The binder covers a patch of strands and loops on an SH3b domain-containing protein from Pseudomonadota, where aromatic and aliphatic side chains lie among acidic and basic ones. The binder is a 63-residue miniprotein. All structures and binding outcomes here are computed, and none has been measured.

Target sequence: MKKSFFAILFLLMIFSNHVSAQDTEGLFGSIGSNEVNVRVGPGTQYPISWVYKQKYWPVEAVAKHQGWYKIRDIDGEEGWIYGRFFSKTRYGIVYNPKEQTPVNMYKKRDGRRVILRFEHGALVRLRACELDICKVSYGKTKGWMQKKYLLNTQGIPSED

Starting binder: MIILIKYENGRYRIYLEYRGDKYEPLGETDDYDEAVRKALEYLKEYPDAIIVFEFNAKERRVA

Backbone model:
Amino acid sequence: MKKSFFAILFLLMIFSNHVSAQDTEGLFGSIGSNEVNVRVGPGTQYPISWVYKQKYWPVEAVAKHQGWYKIRDIDGEEGWIYGRFFSKTRYGIVYNPKEQTPVNMYKKRDGRRVILRFEHGALVRLRACELDICKVSYGKTKGWMQKKYLLNTQGIPSED
Amino acid sequence: MIILIKYENGRYRIYLEYRGDKYEPLGETDDYDEAVRKALEYLKEYPDAIIVFEFNAKERRVA
Repeated sequence: MKKSFFAILFLLMIFSNHVSAQDTEGLFGSIGSNEVNVRVGPGTQYPISWVYKQKYWPVEAVAKHQGWYKIRDIDGEEGWIYGRFFSKTRYGIVYNPKEQTPVNMYKKRDGRRVILRFEHGALVRLRACELDICKVSYGKTKGWMQKKYLLNTQGIPSED
Repeated sequence: MIILIKYENGRYRIYLEYRGDKYEPLGETDDYDEAVRKALEYLKEYPDAIIVFEFNAKERRVA
């Protein structure tokens, strides 16, 4: 019942989104400041719905109006931010829901030397992604992380 | 051992957590990039520490 009910509601929302979005895949990016107001509409005259408190939180820009972006976050919530606060810099969220074990960043793609250890929820900059592994950075530290433990990696190109 | 970054009252606070329930404050800043930089400096002393970021990415406004 849950999957059938969810599928019906999901199909209705997808169907509506397909019609309104006209098959636009959004512009992936991140919140570009430490504090960003999200409003119900594209302008300072519209009320604030929430505030992002996490710089580089991943968002997708799904619409644009007069210098404002409509963004959708990983929770599926939508709202408008002033365009200056949208960054095209891509961040991934460290995600390992089945394990309490930290997710490793390795010095090299061979996966042998661990250089940093992250708990679920940390943000890393996505620099390049291949089939099973991404090149990432955390501050000035660069390394490699398994792609399966990173959210928001779609569309990240490989290195040349 | 854990290097914990919390966002509290408009600031990122960095803690060293050991024994699971003891927190030693290491610093604070209002800038995420500076918080990351500080955490990496402390990792030089504690290279096996786990980086934990307690995120509360959204603060909802009451309509």

At the start, the binder's fourth strand pairs with the target backbone at R117 and E119, while its fifth strand and flanking loops follow target S49 to K53. Its first helix meets target K55, Y56 and Y138. Each step mutates the reference, meaning the best design so far.

## Step 1: R61->D

Is R61->D predicted to help the binder engage the target? No, it is inconsequential, and the reference stays.

In the loop after the fifth strand, R61 rests against target I48 and V51 and makes a backbone hydrogen bond with S49. Aspartate keeps no steady contact, although binder R60 now leans on target W50. This end of the interface seems to contribute little.

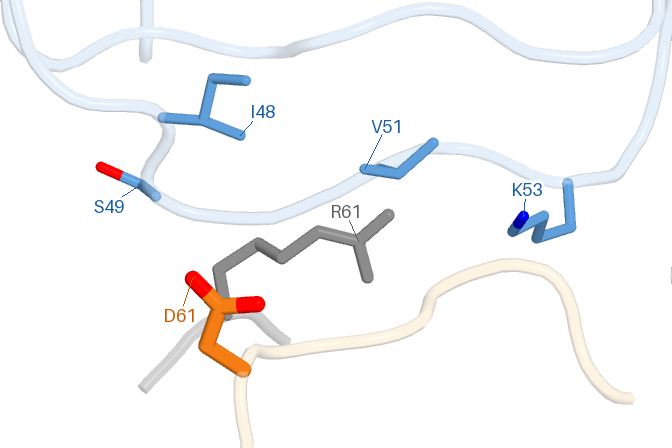
R61->D near target I48, S49, V51 and K53, with the old side chain gray, the new one orange and target residues blue. Each close-up shows one of several predicted models, with close polar atoms joined by dashes; the text follows the consensus of the predictions, so the two can differ.

## Step 2: E59->Y

Does E59->Y make the binder less effective in the model? Yes, less effective, so it is dropped.

From the fifth strand, E59 forms a salt bridge with target K53. Tyrosine still touches that lysine and keeps the backbone bond to target V51, but it has no charge to offer. Binder I50 also loses touch with target E119. The missing charge pair is the likeliest cost.

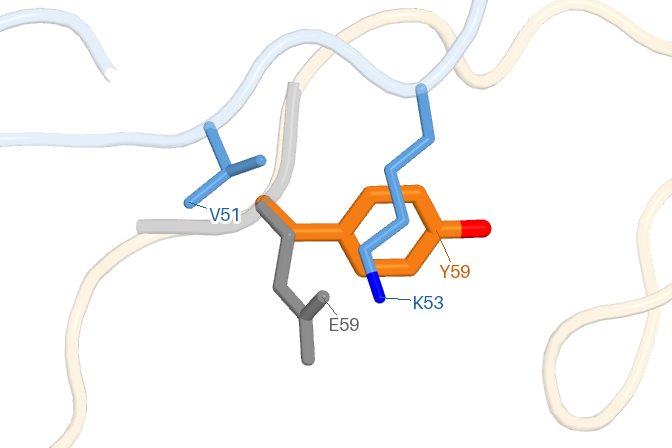
E59->Y beside target V51 and K53.

## Step 3: D30->H, Y32->H and K58->V

What is the expected outcome of D30->H, Y32->H and K58->V together? Binding is likely to be severely impaired, and the set is discarded.

In the reference, loop residue D30 only grazes target N34. Y32, on the first helix, bonds to N34 through its backbone and lies against target Q54, K55 and Y56. K58, on the fifth strand, forms salt bridges with target D73, D75 and E77. The variant cannot be placed reliably on the target, so its contacts are unknown and no single mutation can be blamed.

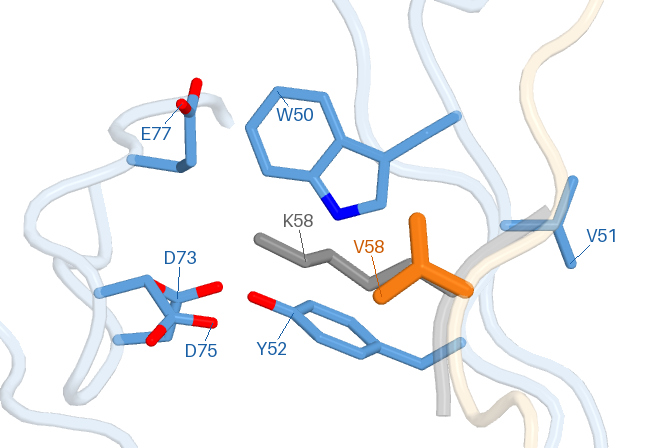
K58->V with target W50, Y52, D73, D75 and E77.

## Step 4: D33->L

Can D33->L be regarded as beneficial for predicted binding? No, it is detrimental, and D33 stays.

This helix aspartate pairs with target K55 and hydrogen-bonds to target Y56. Leucine keeps only nonpolar contact with Y56. Binder Y7 and Y12 gain hydrogen bonds to target K53 and Q54 respectively, but binder Y32 loses its hold on target N34 and K55, and binder I51 parts from target L116. The lost polar bonds plausibly matter in this setting, though the wider shifts may share the blame.

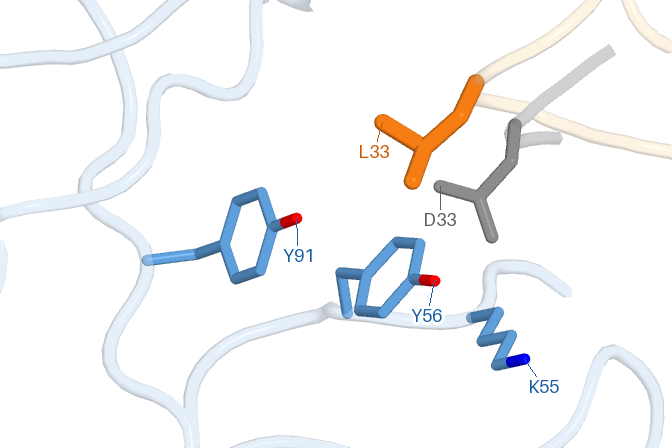
D33->L near target K55, Y56 and Y91.

## Step 5: R60->Q

Is R60->Q expected to make the binder less effective? No, it is about equally effective, and the reference is unchanged.

R60, on the fifth strand, forms a salt bridge with target E77. Glutamine gives this up and merely brushes target S49 and W50. The bridge appears dispensable, perhaps because binder K58 already supplies a positive charge to E77.

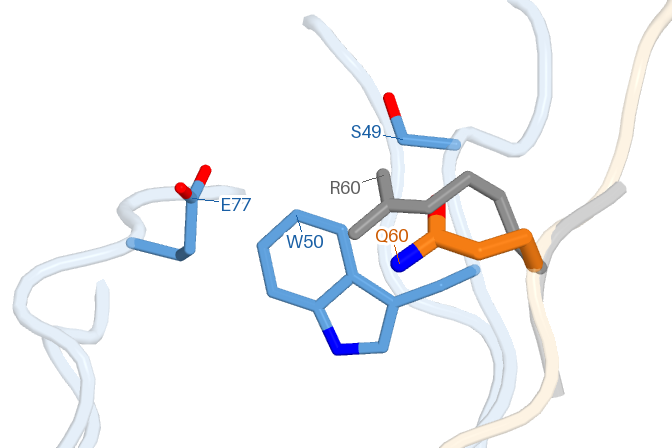
R60->Q beside target S49, W50 and E77.

## Step 6: K58->V

How is K58->V alone expected to compare with the reference? Binding is likely impaired, so the lysine stays.

Lysine suits this site in two ways: its hydrocarbon stem lies along target W50 and Y52, and its charged tip reaches target D73, D75 and E77. Valine keeps the aromatic contacts but loses the salt bridges, and binder I51 slips off target L116. The acidic cluster probably needs a positive partner. The loss is smaller than in step 3, suggesting that the other mutations contributed there.

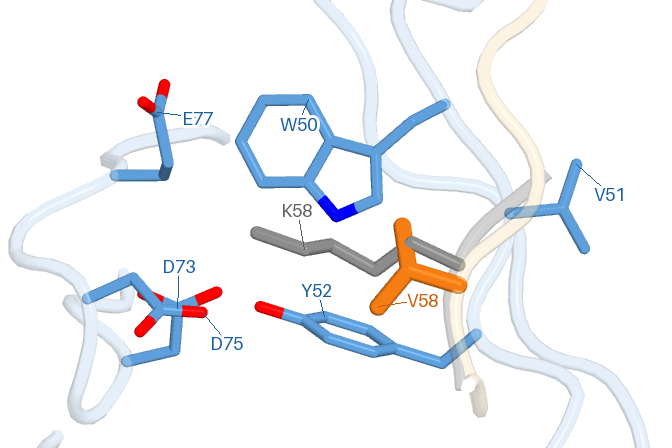
K58->V among target W50, Y52, D73, D75 and E77.

## Step 7: D31->E, Y32->G and E59->R

Are D31->E, Y32->G and E59->R together predicted to be beneficial? No, they are strongly detrimental, and none is kept.

Loop residue D31 has only glancing contact with target N34 and K55. Glycine at 32 removes the ring that lay against target Q54 to Y56 and may loosen the helix, while arginine at 59 would put a positive charge beside target K53. Either could hurt, but the model finds no trustworthy arrangement of the complex, and the effects cannot be separated.

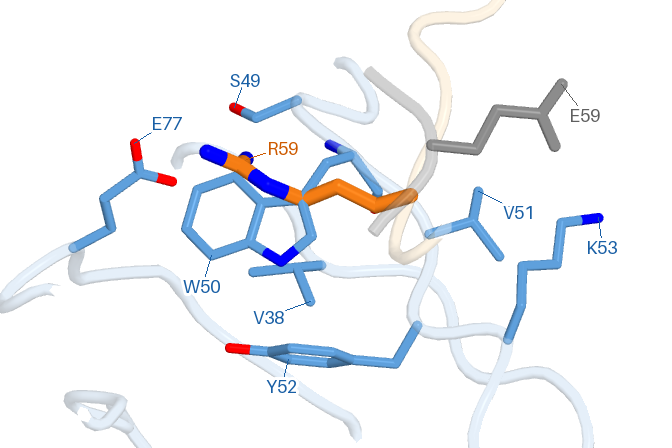
E59->R near target V51, K53 and E77, with the variant laid onto the earlier design's pose.

## Step 8: R37->E, A57->P and R60->H

Do R37->E, A57->P and R60->H make the binder less effective in the model? No, more effective, and this variant becomes the reference.

On the first helix, R37 has no steady partner, whereas glutamate touches target K140 and hydrogen-bonds to its backbone. An acid is a natural neighbor for that lysine. Proline at 57 retains alanine's backbone bond to target K53 and its contact with W57, and may stiffen the binder's loop. Histidine at 60 trades the salt bridge with target E77 for a hydrogen bond and settles against W50. At target N34, binder Y12 gains a contact and binder Y32 loses its bond. The credit belongs to the set as a whole.

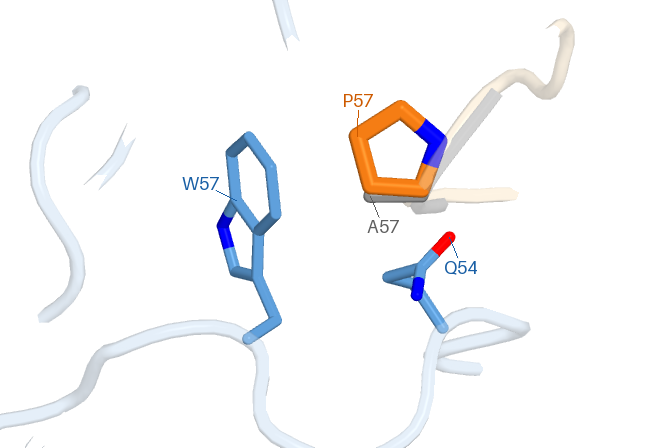
A57->P beside target Q54 and W57.

## Step 9: V52->K

What outcome is expected for V52->K? Binding is likely improved, and the mutation is carried forward.

Both valine and lysine at this fourth-strand position lie against target E119, so the contacts alone do not explain the gain. A positive charge near the glutamate may be favorable, although no salt bridge is seen.

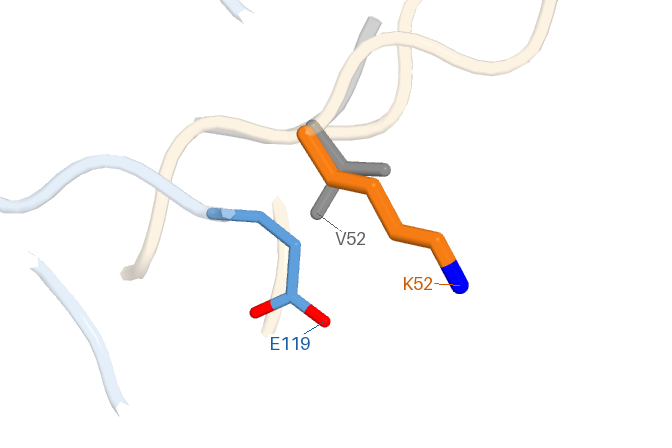
V52->K next to target E119.

## Step 10: R61->D

Is R61->D predicted to benefit the updated reference? No, it is inconsequential and is not adopted.

R61 here touches target I48 and S49 and bonds to the S49 backbone. Aspartate loses these contacts, while binder V62 comes to rest on I48. The neighboring residue may make up for some of the loss.

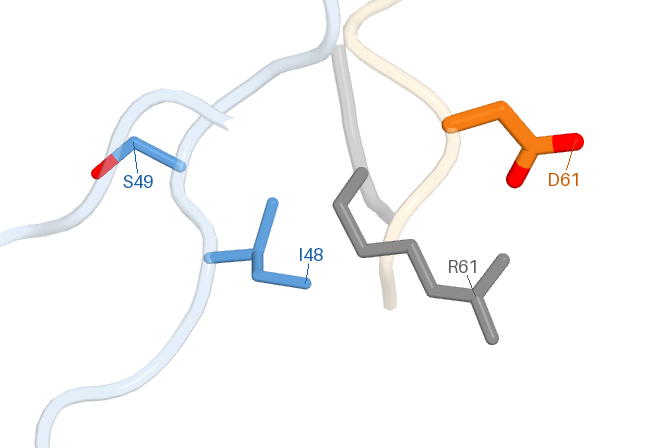
R61->D near target I48 and S49.

## Step 11: D48->S

Does D48->S reduce the binder's computed effectiveness? No, it is about equally effective, and D48 remains.

In the loop before the fourth strand, D48 forms a salt bridge with target R117, which serine scarcely reaches. Charge pairs exposed to water often contribute little, and that may be the case here.

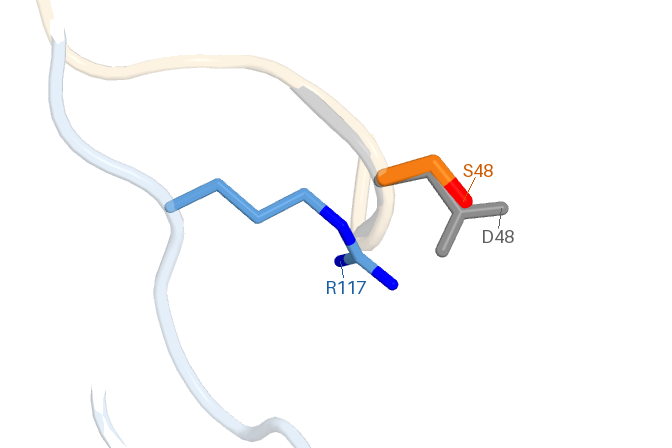
D48->S beside target R117.

## Step 12: F53->S

How should F53->S compare with the reference, according to the model? Binding is likely improved, and the variant becomes the new reference.

In the reference, this fourth-strand phenylalanine only skims target A122, yet the smaller serine sits snugly against it. Binder Y12 moves from target N34 to hydrogen-bond with Q54 and the backbone of K53, and binder D30 loses its bond to N34. Removing a bulky ring may let the two surfaces seat better.

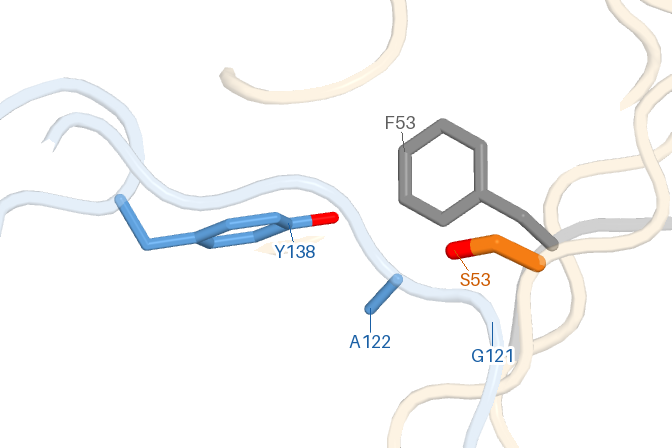
F53->S near target G121, A122 and Y138.

## Step 13: R61->D

With S53 in the binder, is R61->D expected to be beneficial? No, it is again inconsequential, and arginine stays.

The contact with target I48 and the backbone bond to S49 give way to a faint touch on S49. Even a charge reversal makes little difference, which suggests a peripheral position.

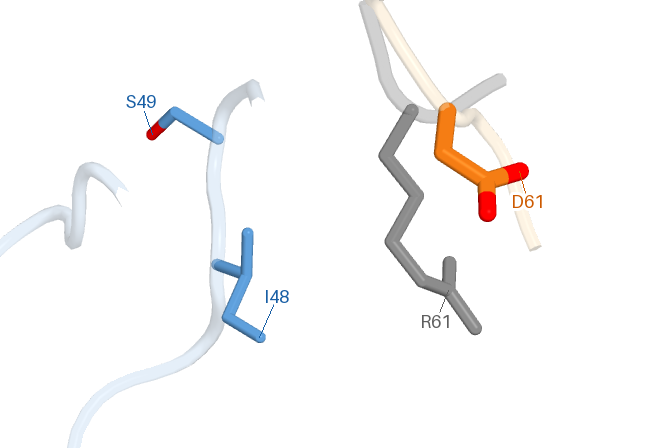
R61->D beside target I48 and S49.

## Step 14: F55->L

Does F55->L leave the binder less effective in the prediction? No, about equally effective, so the reference stands.

Leucine takes over this loop phenylalanine's contacts with target Q54 and L123. Binder Y32 also reaches L123, while hydrogen bonds from binder Y12 to target K53 and from binder D31 and Y32 to target N34 disappear. A hydrophobic side chain seems sufficient here, with or without a ring.

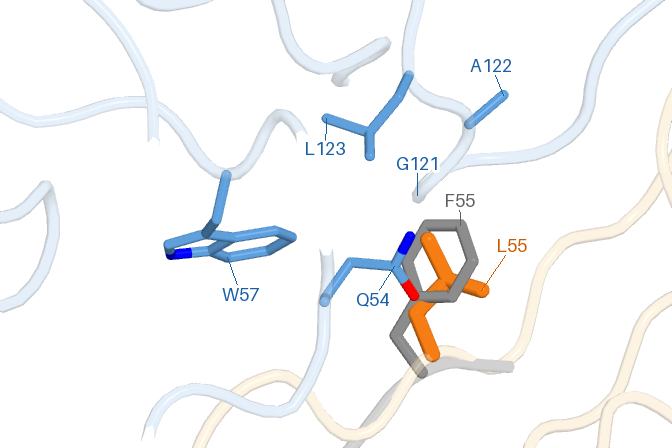
F55->L among target Q54, W57, A122 and L123.

## Step 15: P57->D

What is the expected effect of P57->D on binding? It is likely impaired, and proline is retained.

Aspartate preserves the backbone bond to target K53 and the contact with W57, but brings a negative charge close to target D75. Binder Y12 also swings from target K53 and Q54 back to N34, where binder D30 regains a bond. Repulsion from the acidic cluster is a plausible cause, since alanine and proline are both uncharged.

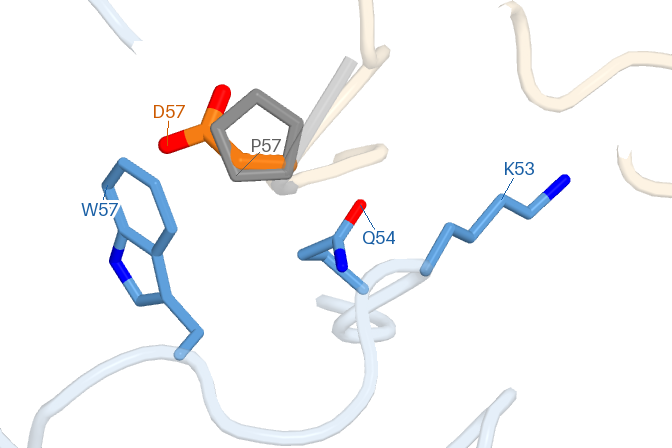
P57->D near target K53, Q54 and W57.

## Step 16: Y7->Q, E24->K and D33->L

Can Y7->Q, E24->K and D33->L together be counted as a predicted benefit? No, the set is inconsequential and is left behind.

On the first strand, glutamine replaces tyrosine's contact with target K53 with a hydrogen bond to its backbone. Position 24, on the third strand, has no steady partner either way. L33 again gives up the polar bonds to target K55 and Y56. Binder Y32 shifts from target N34 to bond with the L123 backbone, binder D30 replaces D31 at N34, and binder Y12 loses its bond to K53. The cost seen in step 4 may be offset here, or may be smaller in this reference.

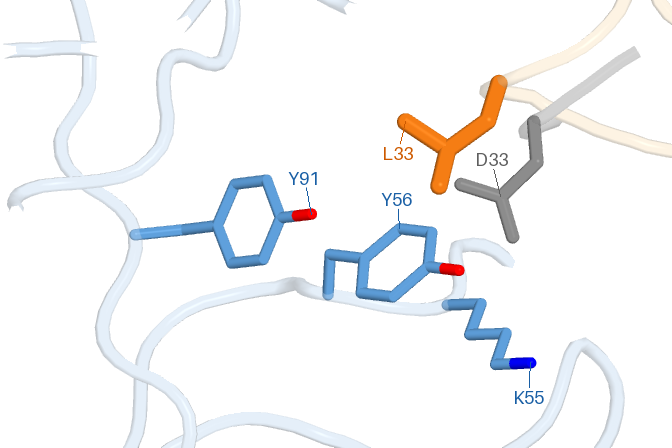
D33->L beside target K55, Y56 and Y91.

## Step 17: R13->Y, F55->L and R61->D

Are R13->Y, F55->L and R61->D expected to make the binder less effective? No, it is about equally effective, and the reference is kept.

Position 13, on the second strand, makes no lasting target contact before or after. L55 keeps the contacts with target Q54 and L123, D61 lets go of target I48 and S49, and the same hydrogen bonds vanish as in step 14. The result agrees with the separate changes at 55 and 61.

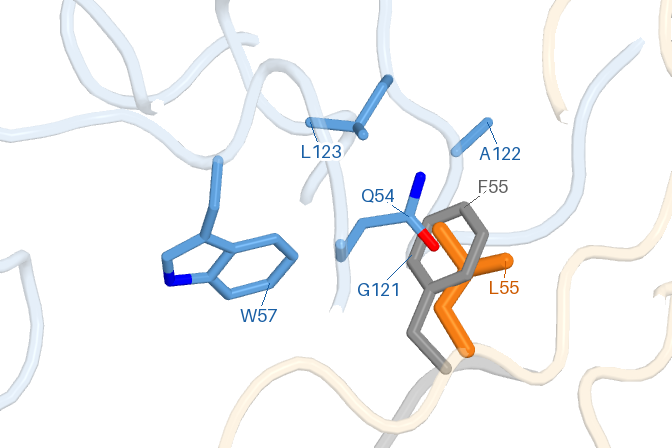
F55->L near target Q54, W57, A122 and L123.

## What the target wants from a binder

The best design is the one from step 12, carrying R37->E, V52->K, F53->S, A57->P and R60->H. It is predicted to bind far better than the starting design, with a confidently modelled interface.

Final binder: MIILIKYENGRYRIYLEYRGDKYEPLGETDDYDEAVEKALEYLKEYPDAIIKSEFNPKEHRVA

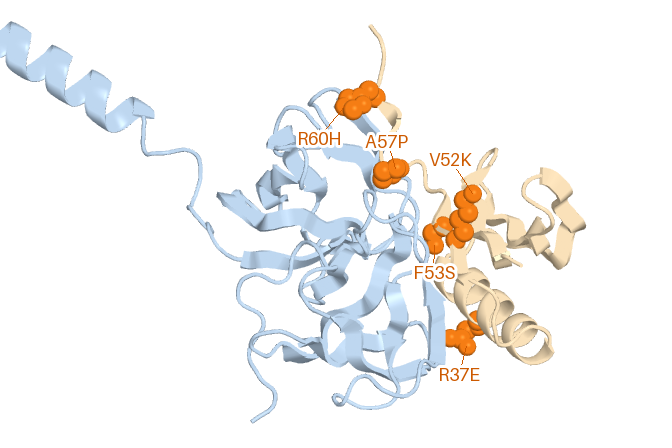
The final complex, with the target pale blue, the binder pale orange and the side chains that differ from the start shown as orange spheres.

The modelled interface rests on backbone pairing, from binder I51 to target R117 and E119 and from binder P57 and E59 to target K53 and V51. Binder V36, L40, I50 and I51 supply hydrophobic contact around target L116, F118 and Y138, although these positions were never varied.

The predictions favor a lysine at binder 58 for the cluster of target D73, D75 and E77, a glutamate at 59 for target K53 and, less consistently, an aspartate at 33 for target K55 and Y56. They also favor lysine at 52 beside target E119 and a small serine at 53 against target A122. Binder E37, P57 and H60 are favored as a group. Position 55 accepts either hydrophobic residue tried, while the side chains of D48 and R61 appear dispensable.

The predictions argue against removing the charge at binder 58 or 59, placing an acid at 57 near target D75, or keeping a bulky ring at 53. Binder Y32 is also worth preserving, since both variants that replaced it lose a reliable fit, though each carries other mutations too.